Target (bacterial molybdopterin synthase sulfur carrier subunit): MVKVHIPQLFRQQAGGATTVEATGTTLREIVADLVRQFPALENRVIDDAGIRPEILLAVGADEAFDANQAVAPGSEVFILPAIAGG

Starting binder (a 94-residue minibinder): SNLDDAPLSDAERREFRREAARFADRVLDAFDEAMRAAGIEGEDLAENEGDVETFVQVRVRARARSLSKSQARLLMEVAAEKLEEYKARKRAAQ

Backbone model:
């Protein structure tokens, strides 16, 4: 189980939840489980091309750049709006 | 890394504090801009405090990878100060 912190950006799509428990061993799997719970999030965080450019994902305090990176059990994942980038 | 853990001189400390403050301000401004672009403005601080705290931590940690231990420690101190000022400003605006 991984605790996923839902930003205000997606609060309505996540039914008002601030945190959601999800299962998965990679960010892609964890986000897929999140989408199973809240279908309105489909393709909002991760899509076929990877992490959406408007989204910053962090595992703990470390920014993630690879949707397929492993996430250890008991980790905390943060979905955040990204800083304007390239 | 070949980083030293020697204390910063007074002059180095003042210079780096200014640099760290500019960095922290840029991070907080970027957070506000991203929230605005997402259509989230003038919001209840309580709903956003976790988000902005995490955002600052992520950016500070990324910056600290190129810093000495003394500089990283000071960056974290300055960022924490700026974050508290940011929260105070948002509470006053509610």
């Amino acid at each position: 189980m991984v605790k996923v912190h839902i930003p205000q950006l997606f609060r309505q799509q996540a039914g008002g939840a601030t945190t959601v428990e999800a299962t998965g061993t990679t960010l892609r799997e964890i986000v897929a489980d999140l989408v199973r719970q809240f279908p309105a999030l489909e393709n909002r965080v991760i899509d076929d091309a990877g992490i959406r450019p408007e989204i910053l994902l962090a595992v703990g305090a470390d920014e993630a750049f690879d949707a397929n990176q492993a996430v250890a059990p008991g980790s905390e994942v943060f979905i955040l709006p990204a800083i304007a980038g390239g | 890394s070949n980083l030293d853990d020697a204390p910063l001189s007074d002059a180095e400390r003042r210079e780096f504090r200014r640099e760290a403050a500019r960095f922290a301000d840029r991070v907080l401004d970027a957070f506000d801009e991203a929230m605005r672009a997402a259509g989230i403005e003038g919001e209840d601080l309580a709903e956003n405090e976790g988000d902005v705290e995490t955002f600052v931590q992520v950016r500070v940690r990324a910056r600290a990878r190129s810093l000495s231990k003394s500089q990283a420690r000071l960056l974290m101190e300055v960022a924490a100060e700026k974050l508290e000022e940011y929260k105070a400003r948002k509470r006053a605006a509610q």

The site is a largely nonpolar patch formed by the target's strand residues L56, F78, L80 and P81 and its loop residues P7, L9 and I83. Polar Q8 and acidic D62 and E63 lie at its margins. The binder covers it with two helices and the loop between them. None of these binders has been made or assayed, so every structure and outcome is a prediction.

Each variant is compared with the parent sequence, the best design up to that point. Changes are always in the binder.

The first variant changes N to F at position 48, a second-helix residue that only grazes target Q8. The calculation disfavors it and finds no reliable binding arrangement. A large aromatic ring may be a poor neighbor for this polar edge.

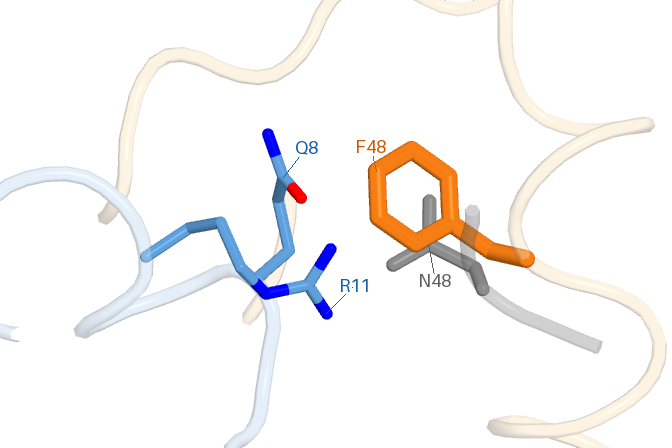
N to F at position 48 near target Q8 and R11, with the old side chain gray, the new one orange and target residues blue. The close-ups each come from a single predicted structure, whose polar contacts are dashed; the text counts only contacts that most of the models share.

The next variant combines E to D at position 43, in the loop against target Q8, with T to E at position 54, which rests on target F78 and L80. The pair is disfavored, and its placement on the target is uncertain. A charge against nonpolar residues could be costly, but this variant cannot separate the two changes.

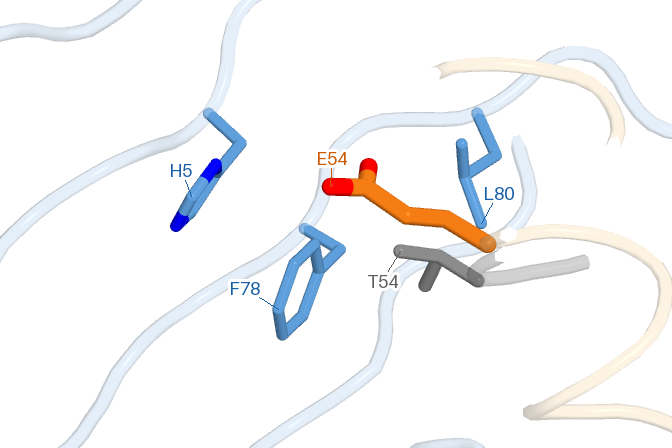
T to E at position 54, with target H5, F78 and L80.

A to G at position 38 comes with R to Q at position 65. Binder A38 touches target L9, and R65 forms a salt bridge with target D62. The calculation prefers the parent sequence and cannot dock the variant convincingly. Losing either a helix-supporting methyl group or a charge pair could be responsible.

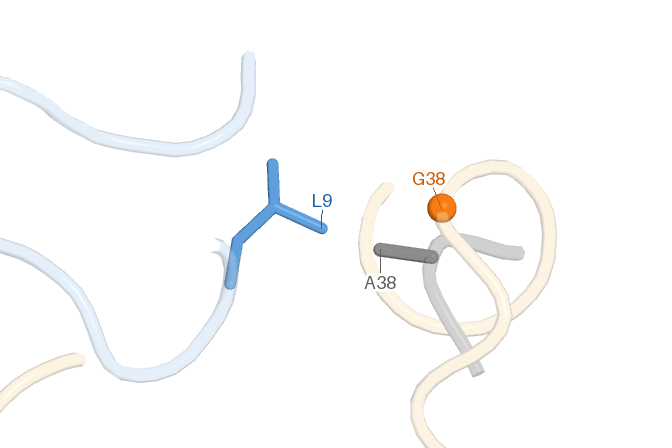
A to G at position 38, with target L9.

T to F at position 54 puts an aromatic ring where threonine meets target F78 and L80. This is disfavored, with no dependable model of the complex. Phenylalanine matches the nonpolar surface but is probably too large for the space.

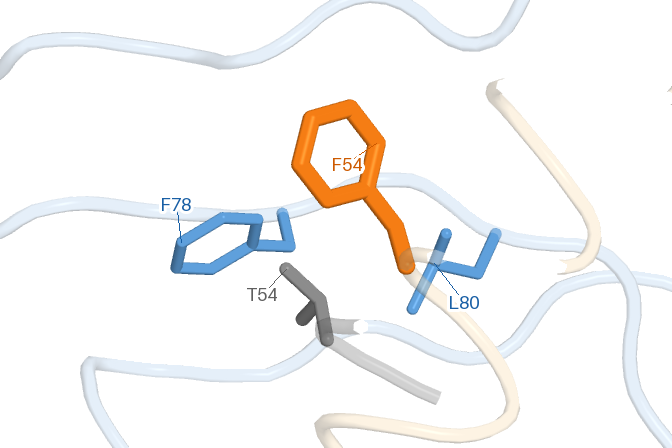
T to F at position 54, with target F78 and L80.

T to E at position 54 is then made alone, over the same two target residues. The calculation disfavors it and leaves the binding arrangement unresolved. Glutamate is thus harmful by itself, perhaps because it is both longer than threonine and costly to strip of water.

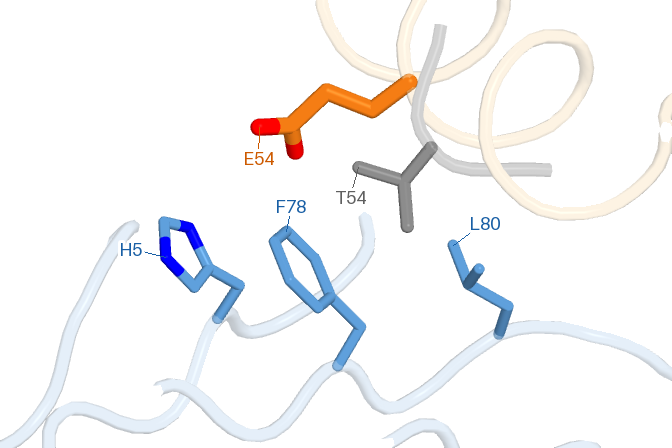
T to E at position 54, with target H5, F78 and L80.

Another variant pairs I to D at position 40 with D to A at position 51. Binder I40 lies against target Q8 and L9, while D51 touches P7 and L80 and hydrogen-bonds to the backbone of Q8. The result is disfavored, and no trustworthy complex emerges. One change puts charge beside a leucine and the other removes a hydrogen bond, so either could account for it.

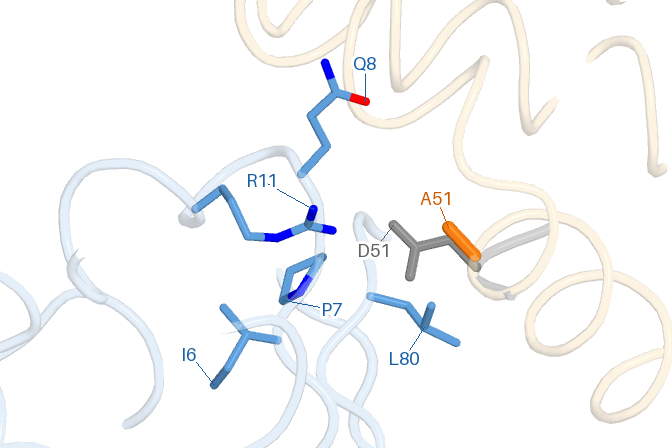
D to A at position 51, laid onto the earlier design's pose, with target I6, P7, Q8, R11 and L80.

F to W at position 55 enlarges the ring that sits on target L56 and I83. The calculation disfavors tryptophan and cannot position the binder with confidence. The wider ring may not fit where phenylalanine does.

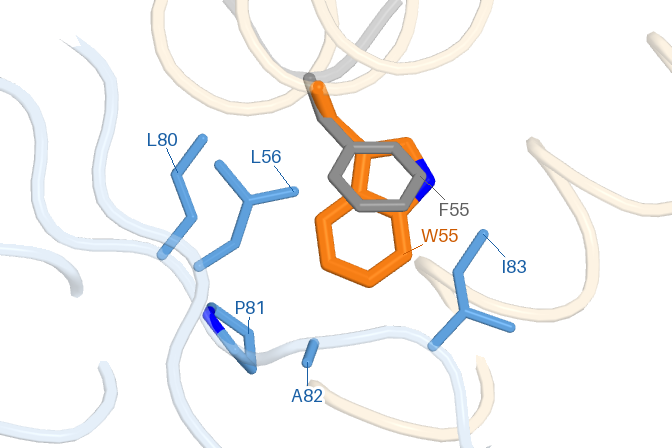
F to W at position 55, with target L56, L80, P81, A82 and I83.

E to D at position 43, now alone, shortens the loop side chain that touches target Q8. It is strongly favored by the calculation and becomes the parent sequence. D43 makes no lasting contact with the target, but binder E47 now lies against Q8 and forms a salt bridge with target R11. The benefit seems indirect: the shorter residue may let the start of the second helix settle against the target.

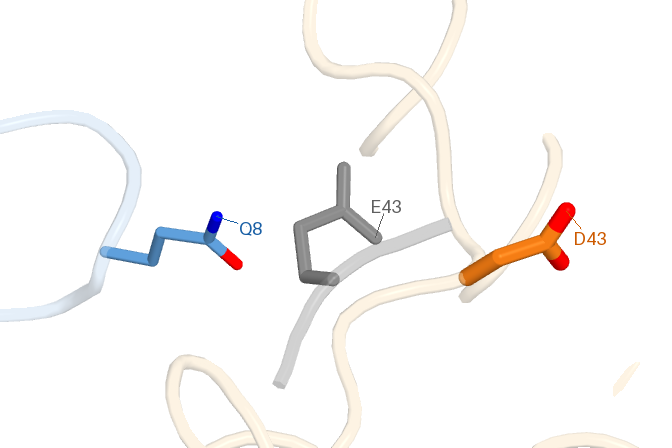
E to D at position 43, with target Q8.

The next changes are E to L at position 47, the partner of target Q8 and R11, and G to R at position 50, which has no stable target contact. Together they are strongly disfavored. L47 only brushes target Q8 and T18, and R50 finds no lasting partner. The lost salt bridge is a plausible cause, though both changes could contribute.

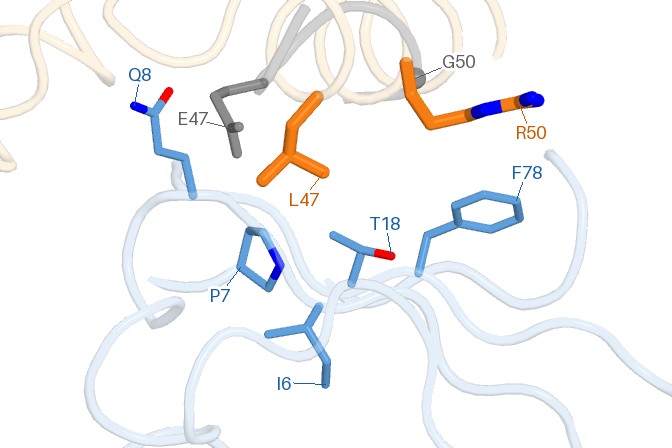
E to L at position 47 and G to R at position 50, with the old binder laid onto the new pose and target I6, P7, Q8, T18 and F78.

A to P at position 38, beside target L9, accompanies D to V at position 51, which touches target P7 and L80 and bonds to the Q8 backbone. The calculation disfavors this heavily and yields no credible complex. Proline may distort the first helix, and valine has no side-chain hydrogen bonding; their shares are unknown.

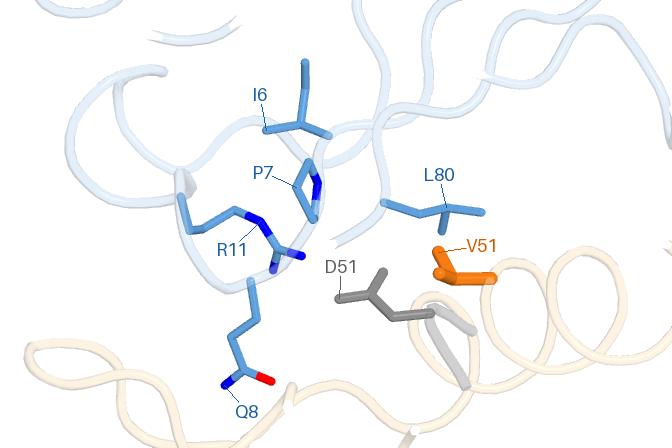
D to V at position 51, with target I6, P7, Q8, R11 and L80.

E to L at position 47 alone replaces the acid that meets target Q8 and R11. It is strongly disfavored, and the binder's placement becomes uncertain. This change is enough for a large loss without R50, which suggests that the charge pairing with R11 matters.

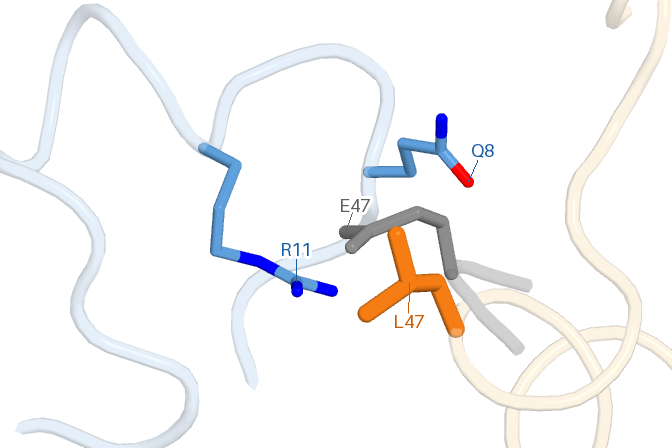
E to L at position 47, with target Q8 and R11.

A to S at position 30, which skims target I83, is combined with G to R at position 50, where glycine has no regular partner. The calculation favors this variant, and both changes carry forward. R50 lies on target H5 and F78 and hydrogen-bonds to H5 and T19. Binder E47 gains a backbone hydrogen bond to target R11, and N48 a hydrogen bond to Q8. S30 still only skims I83, so arginine looks the likelier contributor, though neither change is tested alone.

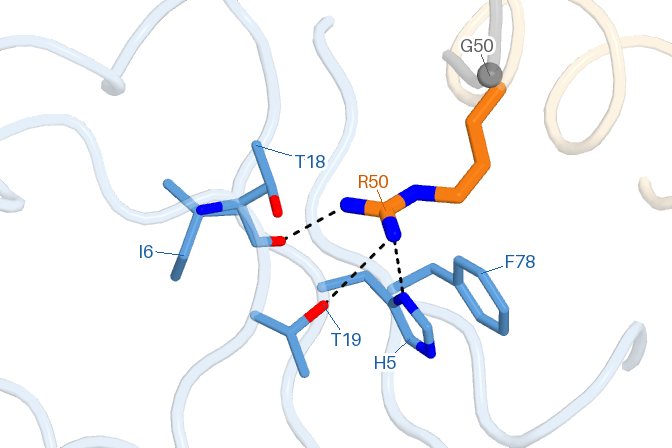
G to R at position 50, with target H5, I6, T18, T19 and F78.

N to V at position 48 replaces an amide that now touches and hydrogen-bonds to target Q8. Valine is disfavored. It still touches Q8 but cannot make the bond, and binder E47 loses its contact with Q8. Taken with the phenylalanine result, this suggests the position suits a polar side chain.

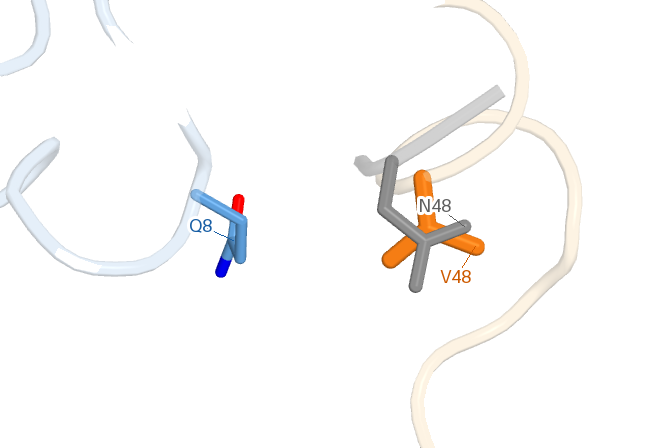
N to V at position 48, with target Q8.

E to D at position 33, against target I83, comes with D to S at position 44, at the fringe of target Q8. The calculation disfavors the combination. D33 keeps the I83 contact, S44 has no steady partner, and binder E47 loses its backbone hydrogen bond to target R11. These small shifts do not reveal which change is responsible.

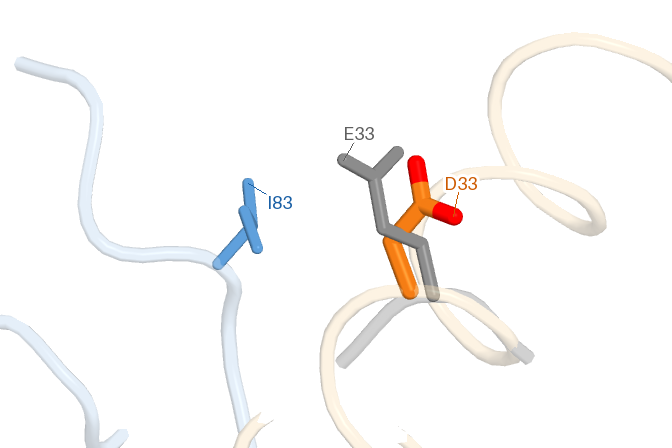
E to D at position 33, with target I83.

T to A at position 54 trims the side chain facing target F78 and L80. Alanine is favored and enters the parent sequence. It keeps both contacts while its neighbors rearrange. Binder R50 trades its hydrogen bond to target H5 for a salt bridge with target E76. Binder D51 takes up a bond to H5 and leaves L80, and R61 stops pressing on target D62 but keeps their salt bridge. A tight space would explain why alanine does better than threonine while glutamate and phenylalanine do worse.

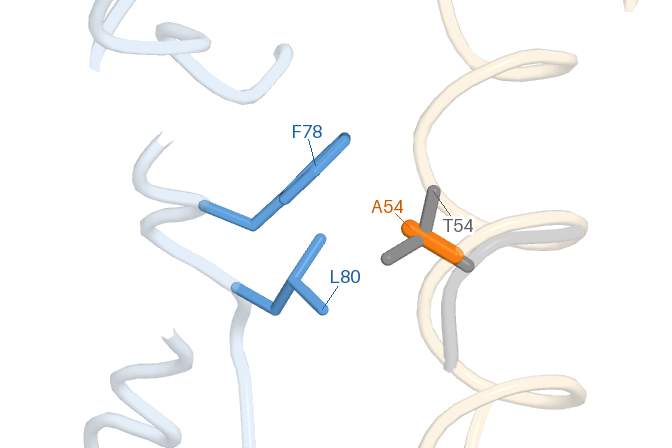
T to A at position 54, with target F78 and L80.

D to E at position 43 is paired with L to N at position 45; neither old residue has a lasting target contact. The calculation disfavors this variant. E43 hydrogen-bonds to target Q8 and N45 grazes it, but binder M35 loses its contact with Q8, N48 its hydrogen bond to Q8, and E47 its backbone bond to R11. Glutamate may displace better partners around Q8, consistent with the earlier gain from aspartate, although N45 could also contribute.

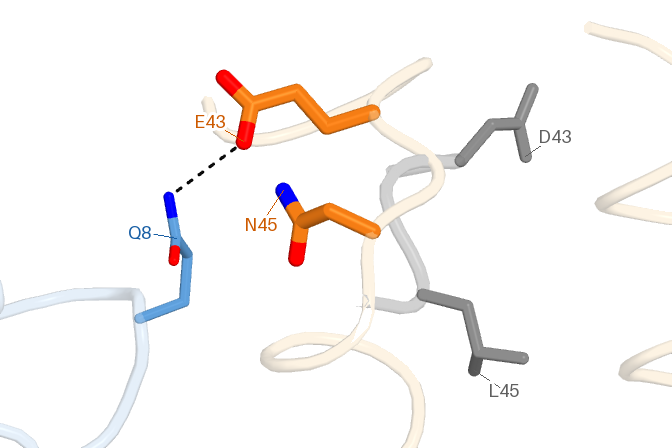
D to E at position 43 and L to N at position 45, with target Q8.

E to L at position 47 is made in the current parent sequence, where the glutamate touches target Q8 and holds R11 by a salt bridge and a backbone hydrogen bond. It is disfavored, though less sharply than before. L47 rests on target Q8, R11 and T18, and binder D44 takes over the salt bridge to R11, perhaps softening the loss. However, binder A38 leaves target L9 and N48 leaves Q8.

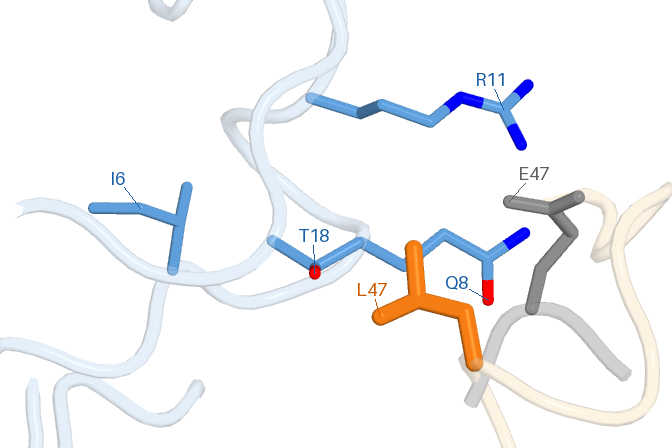
E to L at position 47, with target I6, Q8, R11 and T18.

S to A at position 30, in slight contact with target I83, goes with D to R at position 51, which touches target P7 and hydrogen-bonds to H5 and the Q8 backbone. The calculation strongly disfavors the pair and gives no reliable complex. Earlier parents carried A30, so suspicion falls on R51, which is bulky, reverses the charge and cannot accept hydrogen bonds as aspartate does.

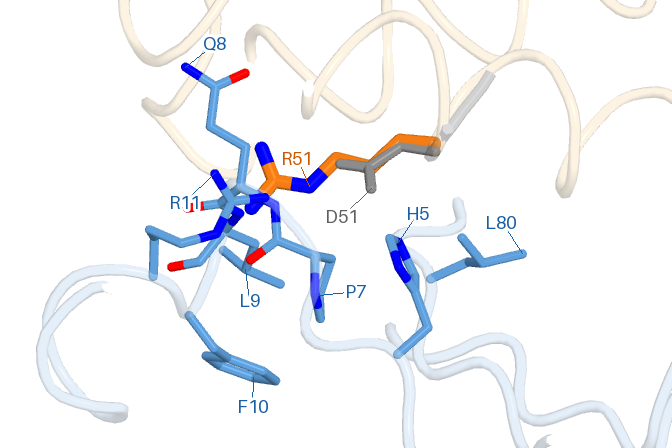
D to R at position 51, laid onto the earlier design's pose, with target H5, P7, Q8, L9, F10, R11 and L80.

The best design carries A to S at position 30, E to D at position 43, G to R at position 50 and T to A at position 54. The calculation strongly favors it over the start and models its interface with confidence.

Final binder: SNLDDAPLSDAERREFRREAARFADRVLDSFDEAMRAAGIEGDDLAENERDVEAFVQVRVRARARSLSKSQARLLMEVAAEKLEEYKARKRAAQ

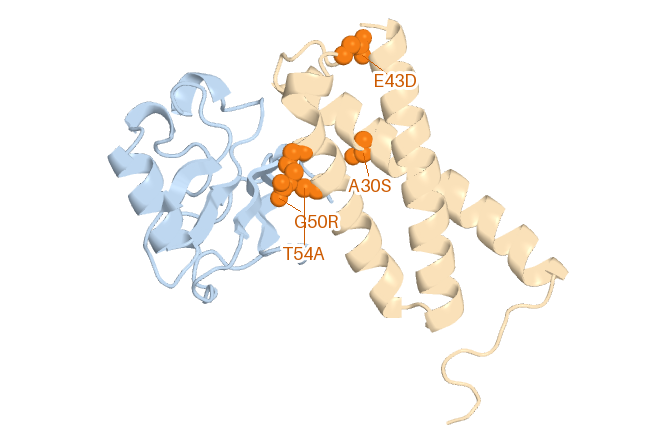
The whole final complex, with the target pale blue, the binder pale orange and side chains that differ from the start as orange spheres.

Against this target, the predictions favor a close-fitting nonpolar center with polar partners around it. Binder position 54 does best as a small residue over target F78 and L80, and position 55 as phenylalanine rather than tryptophan over L56. Binder A34, M35, A38, I40 and V58 supply further packing on target P81, I83, L9 and L56, though none is varied alone.

Around target Q8, the predictions favor glutamate at binder position 47 to pair with R11, asparagine at 48 to bond with Q8, and the shorter aspartate at 43. Aspartate at 51, bonded to target H5 and the Q8 backbone, appears worth keeping, although it is only ever replaced alongside another change. Arginine at 50 reaches target H5, F78 and E76, while binder R59, R61 and R65 meet the acidic edge at D62 and E63. The calculation argues against bulk or negative charge at 54, a larger ring at 55, and nonpolar replacements at 47 and 48.